Designing a minibinder against holo-[acyl-carrier-protein] synthase

A proline, with its small nonpolar ring, sat among charged side chains on the surface of our target, bacterial holo-[acyl-carrier-protein] synthase. Facing it was a minibinder of 76 residues. Every structure and outcome here came from computed predictions, and no affinity was measured.

The target's sequence was: MILGVGLDLIEVSRVESAIRKQGAPFLERIGRPAEHKAAPAKSAASARRAEYWAARFAAKEAFAKALGTGIGATVPFRSVGVVKSASGKPELEYSLELKRVLKRRGVTKAHLSLTHTAQYAAAMVVLEGKGTRGK

The starting binder was: QSILDKAKEALEKGEDFEEEAYKDPYGDIEVKVKNGVMEVGVYKSKHVDKVIKWAKKNGYKYEREALVVEISKPNQ

The two are predicted to dock like this:
Amino acid sequence: MILGVGLDLIEVSRVESAIRKQGAPFLERIGRPAEHKAAPAKSAASARRAEYWAARFAAKEAFAKALGTGIGATVPFRSVGVVKSASGKPELEYSLELKRVLKRRGVTKAHLSLTHTAQYAAAMVVLEGKGTRGK
Amino acid sequence: QSILDKAKEALEKGEDFEEEAYKDPYGDIEVKVKNGVMEVGVYKSKHVDKVIKWAKKNGYKYEREALVVEISKPNQ
């Protein structure tokens, strides 16, 4: 059954500005190691880097909304991230702690869809499972 | 005993391993060993350097990509 749905839309220019103003420390606070590994190099165009990270921001926010918590103590930014499968399909990955939370809440699947234009990135997350029944 | 030392034991035995630690000597850190490859993820650049030094001290091959270090036994 569907346990939750989350949607988030973010301006690419706001992410580009944050990267420009704060640099690497900004991205280190929010990105998982795998997301840094897959990111465009620092030498890449700032717009390309901003599009990449805006999509990750949107995905993390959408996930936290789908779980019903928002980004915070239960779902820190660095607890959830986007990776690509061998086919290039974007998928969510989790810290071990967040995996335990999802298991306790009966989440068995998460569906992710990402899209963007030059101006916006958007993500949708649908959580499936059985949920908790008093446990 | 650090998380890397625990992962080394698994790597040498050909066993799988997956743990995370917070406030480790290497900072916040994630380690996974699978199929003879140790993948180490950290959250700050200064900790990458410490992981590489650890790999060198232990005689391992390593490859860095951003905040991830892949570590494996040499081909000998």

At the outset, the binder's Tyr43, Leu67 and Val68 gathered around that proline, Pro33. Acidic binder residues formed salt bridges with the target's Arg32, Lys37, Arg78 and Lys99, while the binder's first strand lay against target Leu96. A script chose the swaps, and each mutant was built on the running best and compared with it.

Binding after the swaps Tyr43 to Ala and Glu70 to Asp was predicted to be far weaker. Tyr43, in a loop, had rested on the target's Pro33 and Arg78, and Glu70, on the fifth strand, had paired with its Lys37. The mutant could not be placed reliably. Losing the ring or shortening the acid could each have been responsible.

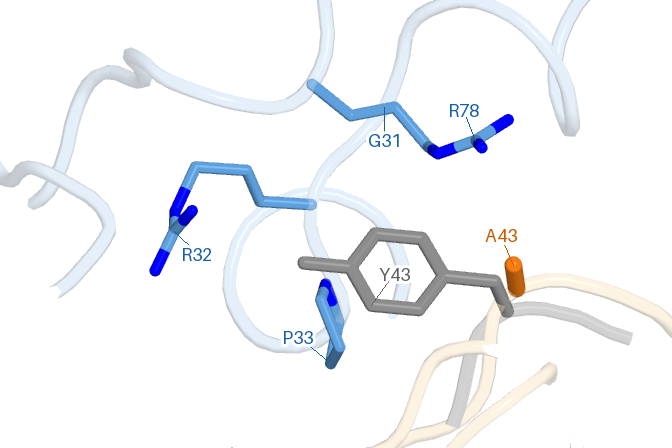
Binder Tyr43 to Ala, with the old side chain in gray, the new in orange, and target Gly31, Arg32, Pro33 and Arg78 in blue. Throughout, dashed lines are the polar contacts of just the one model drawn; the text goes by what most predictions agree on, which may be fewer bonds.

For Tyr22 to Glu with Tyr43 to Phe, the predicted change in binding was a large increase. Phe43 kept the contacts with target Pro33 and Arg78 and added Arg32, so perhaps the ring settled better without its hydroxyl. Loop residue 22 lost its faint touch on target Glu97. Elsewhere, binder Glu20 gained a hydrogen bond to the Glu97 backbone despite their like charges, binder Lys44 reached target Glu28, and binder Glu39 lost its bridge to target Lys37. Neither swap could be credited alone, and both entered the running best.

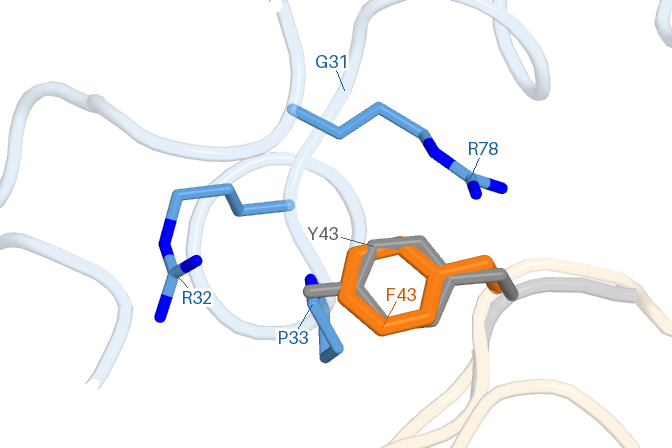
Binder Tyr43 to Phe beside target Arg32, Pro33 and Arg78.

With Glu18 to Ile and Glu30 to Tyr, the binder was predicted to hold the target far less firmly. On the first strand, Glu18 had leaned on target Leu96, and on the second, Glu30 had bridged to target Arg32. Neither replacement kept a steady contact. Binder Glu20 turned to Arg32 and gave up the target's Glu97 backbone, and a new hydrogen bond from binder Ser45 to target Glu28 apparently could not compensate.

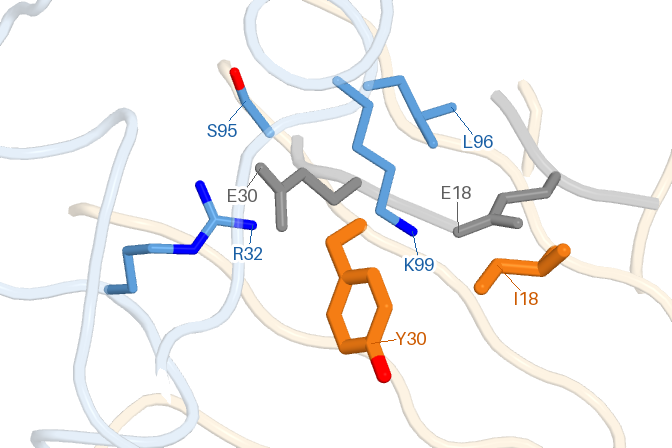
Binder Glu18 to Ile and Glu30 to Tyr, with target Arg32, Ser95, Leu96 and Lys99.

Swapping Ser45 to Asn and Leu67 to Lys made predicted binding stronger, and both were carried forward. Residue 45, in the second helix, kept its backbone hydrogen bond to target Glu28. Loop residue 67 left the target's Pro33, stayed on its His36, and now lay against Glu28 in a salt bridge. That charge pair seemed the likeliest explanation, though it was not tested alone.

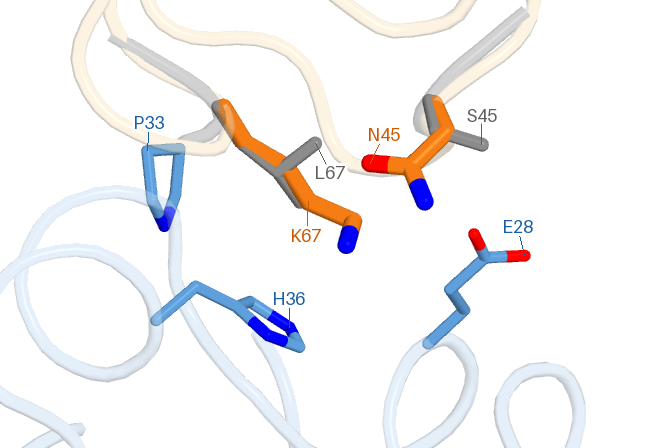
Binder Ser45 to Asn and Leu67 to Lys near target Glu28, Pro33 and His36.

Binding after Glu20 to Asn and Val42 to Thr was computed to be weaker. Glu20, on the first strand, had touched target Ser95 and Leu96 and hydrogen bonded to the backbone of Leu96 and Glu97. The shorter, neutral Asn kept only the packing on Leu96. Loop residue 42 grazed target Pro33 either way, while binder Val68 slipped off target Lys37.

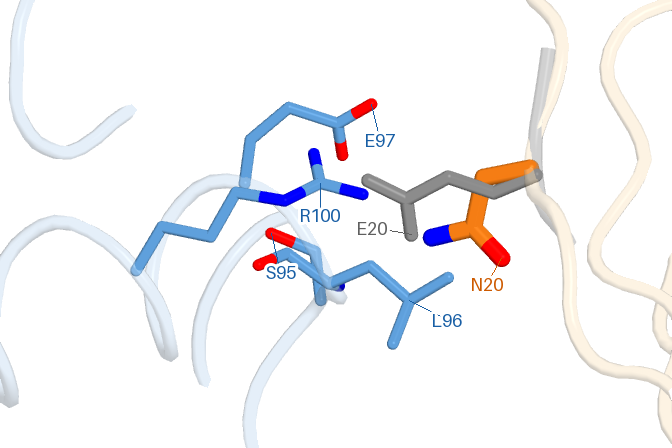
Binder Glu20 to Asn beside target Ser95, Leu96 and Glu97.

For Lys44 to Leu with Glu65 to Gly, the prediction was a large decrease in binding. Leu44, in a loop, still touched target Glu28 but offered no opposite charge. Glu65, on the fourth strand, had by now both packed against and bridged to target Lys37. Glycine did neither and may have loosened the strand, although binder Glu70 picked up a bridge to that lysine.

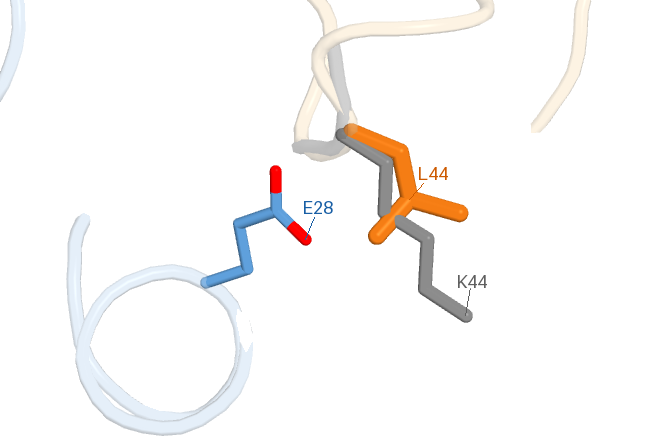
Binder Lys44 to Leu next to target Glu28.

With Glu20 to Lys alone, the modelled binder held the target far less firmly, and no dependable arrangement emerged. A carboxylate can accept hydrogen bonds from backbone amides, as Glu20 presumably did at target Leu96 and Glu97. Lysine's side chain cannot, and it also brought positive charge toward the target's Arg32 and Arg100.

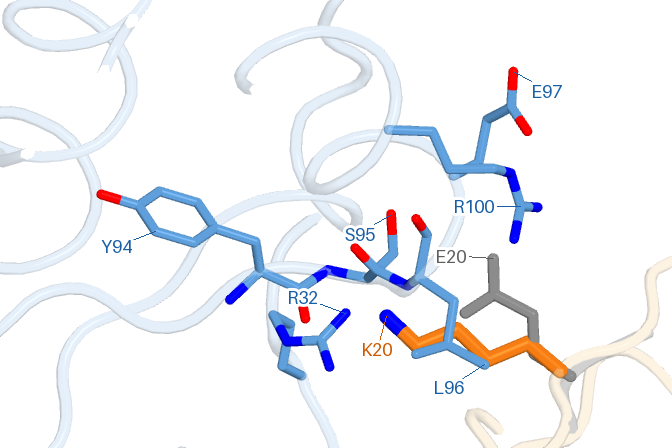
Binder Glu20 to Lys, laid onto the earlier pose, with target Arg32, Leu96, Glu97 and Arg100.

Swapping Ala66 to Asp and Lys67 to Asp made predicted binding far weaker, leaving the binder's position uncertain. Both loop residues had rested on target His36, and Lys67 had paired with target Glu28. Adjacent acids in this loop would probably be repelled by that glutamate.

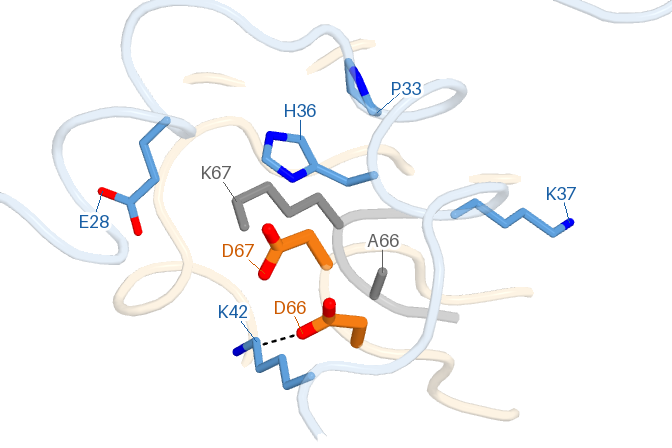
Binder Ala66 to Asp and Lys67 to Asp near target Glu28, His36 and Lys37.

Binding after Ala66 to Pro and Lys67 to Leu was expected to be far weaker, with no trustworthy model of the complex. Leucine could not bridge to target Glu28, but earlier designs had docked with it there. That cast suspicion on the proline, which might have distorted the loop at target His36.

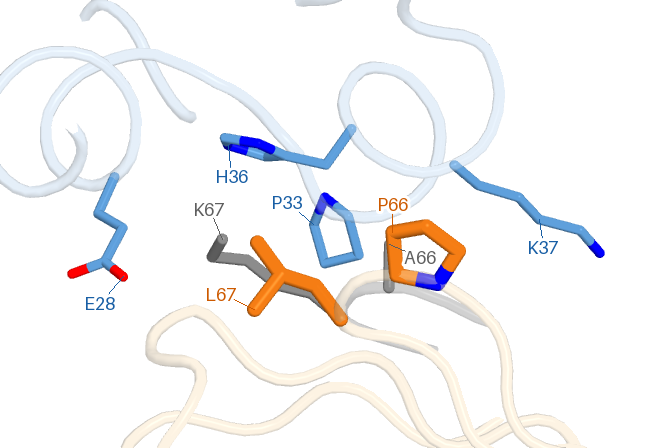
Binder Ala66 to Pro and Lys67 to Leu near target Glu28, Pro33 and His36.

For Lys67 to Asp with Val68 to Asp, the computed change in binding was a steep drop. Val68, on the fifth strand, had nestled against target Pro33 and Lys37. There were no reliable new contacts to inspect, but the swaps plausibly put a charge against the proline's nonpolar ring and turned attraction to target Glu28 into repulsion.

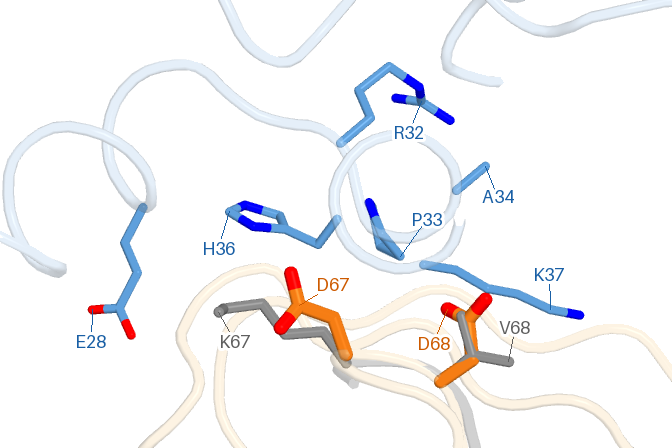
Binder Lys67 to Asp and Val68 to Asp, laid onto the earlier pose, with target Glu28, Pro33, His36 and Lys37.

With Asp28 to Ala and Lys67 to Glu, the binder's predicted hold was far looser, and it found no convincing placement. Asp28, in a loop, had formed a salt bridge with target Arg78. Alanine removed that charge, while Glu67 reversed the one facing target Glu28, so the cost could not be assigned to either.

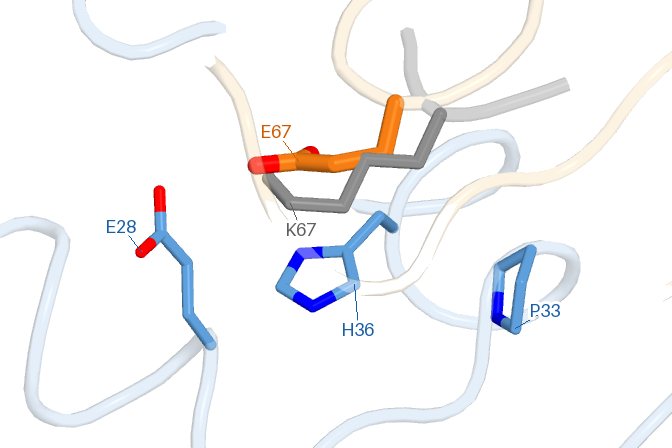
Binder Lys67 to Glu beside target Glu28, Pro33 and His36.

Swapping Glu20 to Asn and Glu30 to Asp made modelled binding far weaker. Asp30 preserved the bridge to target Arg32, but Asn20 lost the hydrogen bonds to the target's backbone and only brushed its Leu96, which binder Glu18 also left. The first strand seemed to have lost its grip.

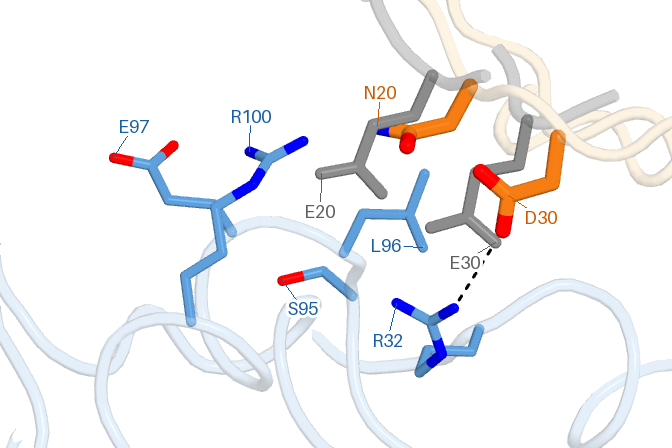
Binder Glu20 to Asn and Glu30 to Asp, with target Arg32, Ser95, Leu96 and Glu97.

Binding after the lone swap Phe43 to Leu was predicted to be far weaker, and the complex could not be modelled with confidence. The ring had spread across the target's Arg32, Pro33 and Arg78. Leucine is hydrophobic too, so what mattered was probably the broad, flat aromatic face, which lies well against proline and arginine.

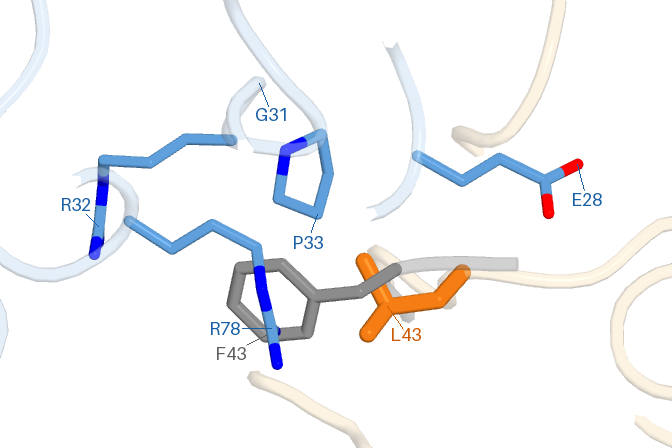
Binder Phe43 to Leu among target Arg32, Pro33 and Arg78.

For Glu19 to Leu with Glu65 to Trp, the expected change in binding was a large decrease. Residue 19, on the first strand, only skimmed target Leu96 before and after. Trp65 still lay against target Lys37, while the salt bridge passed to binder Glu70. These modest shifts did not explain so large a loss.

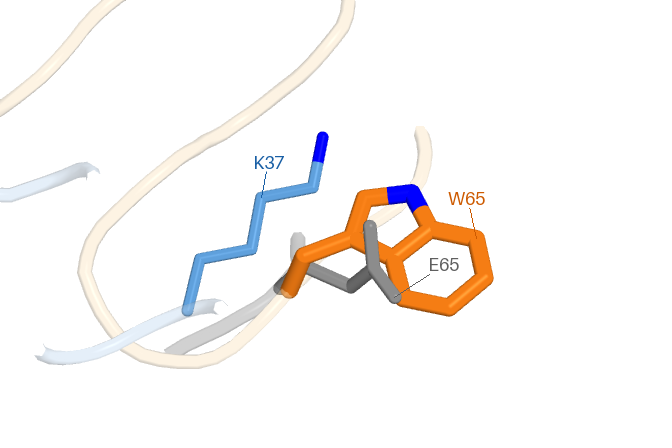
Binder Glu65 to Trp next to target Lys37.

With Glu20 to Val, the binder held the target far less firmly in the prediction. Valine still touched target Leu96, but the contact with Ser95 and the hydrogen bonds to the target's backbone disappeared. Nonpolar contact alone was apparently not enough here.

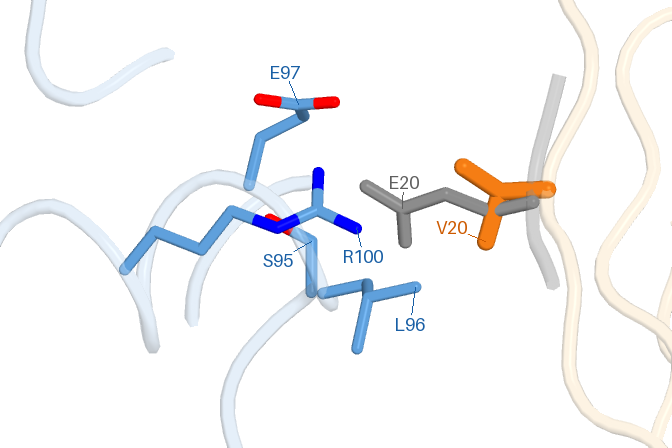
Binder Glu20 to Val beside target Ser95, Leu96 and Glu97.

Swapping Glu30 to Pro made computed binding far weaker, with no credible docked structure. The swap removed the acid that had paired with target Arg32. Proline also lacks the amide hydrogen that helps strands pair, so the binder's own sheet may have suffered.

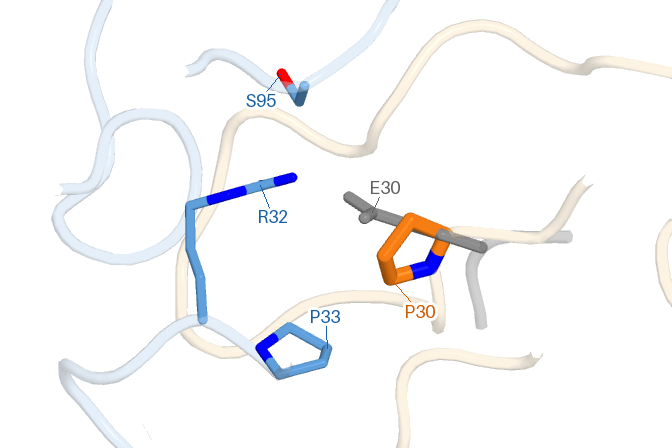
Binder Glu30 to Pro, laid onto the earlier pose, with target Arg32, Pro33 and Ser95.

Binding after Lys44 to Arg was predicted to be about the same. Both side chains are long and positive, and both lay against target Glu28, which seemed to accept either. The running best kept its lysine.

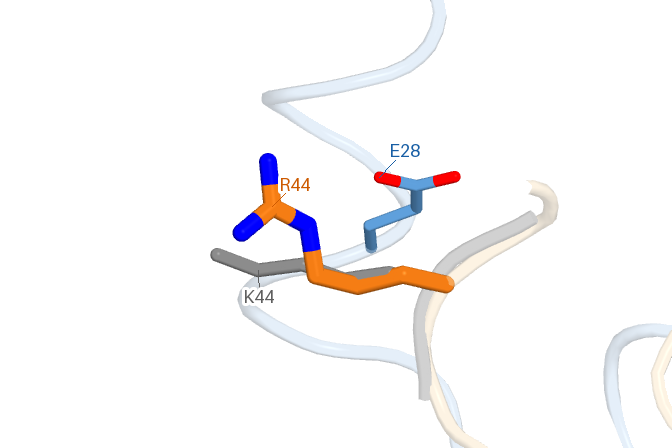
Binder Lys44 to Arg next to target Glu28.

For Glu65 to Gln, the predicted change in binding was an increase, and this mutant became the running best. Glutamine stayed against target Lys37 and replaced the salt bridge with a hydrogen bond. It has glutamate's reach, and a neutral amide may have cost less to pull out of water.

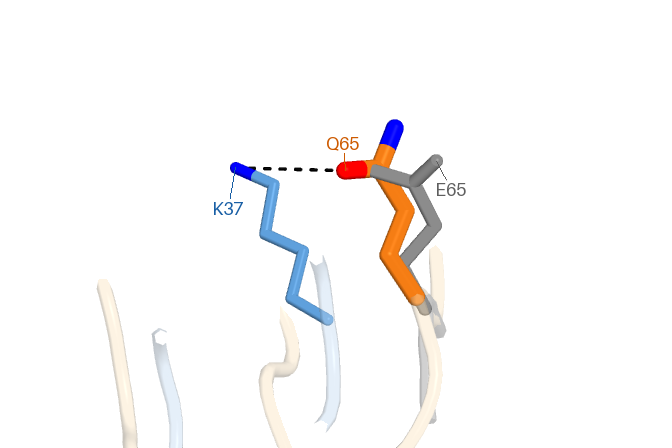
Binder Glu65 to Gln next to target Lys37.

With Phe43 to His and Asn45 to His, the binder was expected to hold on far less firmly, and its placement became unreliable. Histidine's smaller, more polar ring may have suited target Pro33 and the nearby arginines poorly. Asn45 had bonded to target Glu28 through the backbone, which made position 43 the likelier cause, though the swaps were not separated.

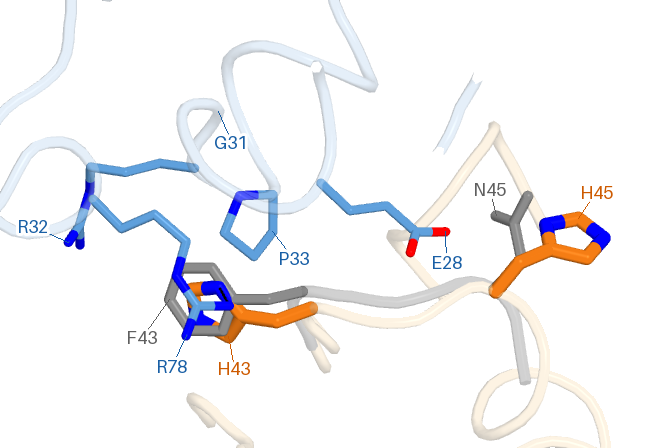
Binder Phe43 to His and Asn45 to His, with target Glu28, Arg32, Pro33 and Arg78.

The best design overall therefore carried Tyr22 to Glu, Tyr43 to Phe, Ser45 to Asn, Glu65 to Gln and Leu67 to Lys. Its interface was confidently modelled, and its predicted binding was far stronger than at the start.

Its sequence was: QSILDKAKEALEKGEDFEEEAEKDPYGDIEVKVKNGVMEVGVFKNKHVDKVIKWAKKNGYKYERQAKVVEISKPNQ

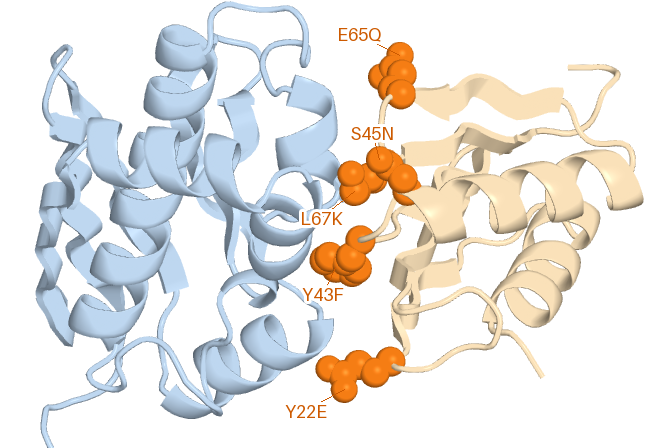
The final complex, with the target pale blue, the binder pale orange, and side chains that differ from the start as orange spheres.

So what did this target want from a binder? At the center, the predictions favored a flat, nonpolar ring, Phe43, against the target's Arg32, Pro33 and Arg78. Nearby, they kept the binder's small Ala66 on target His36 and its Val68 on target Pro33 and Lys37.

Around that center, they favored well-matched polar side chains: Glu20 reaching the target's backbone at Leu96 and Glu97, with Glu18 alongside; acids at binder positions 28 and 30 for target Arg78 and Arg32; Lys67, with Lys or Arg at 44, facing target Glu28; and a neutral Gln65 for target Lys37.

They disfavored replacing the binder's Glu20 or Phe43, or putting proline at 30, all seen in single swaps. On the less certain evidence of paired swaps, they also argued against acids at binder positions 66 to 68, proline at 66, and glycine or tryptophan at 65.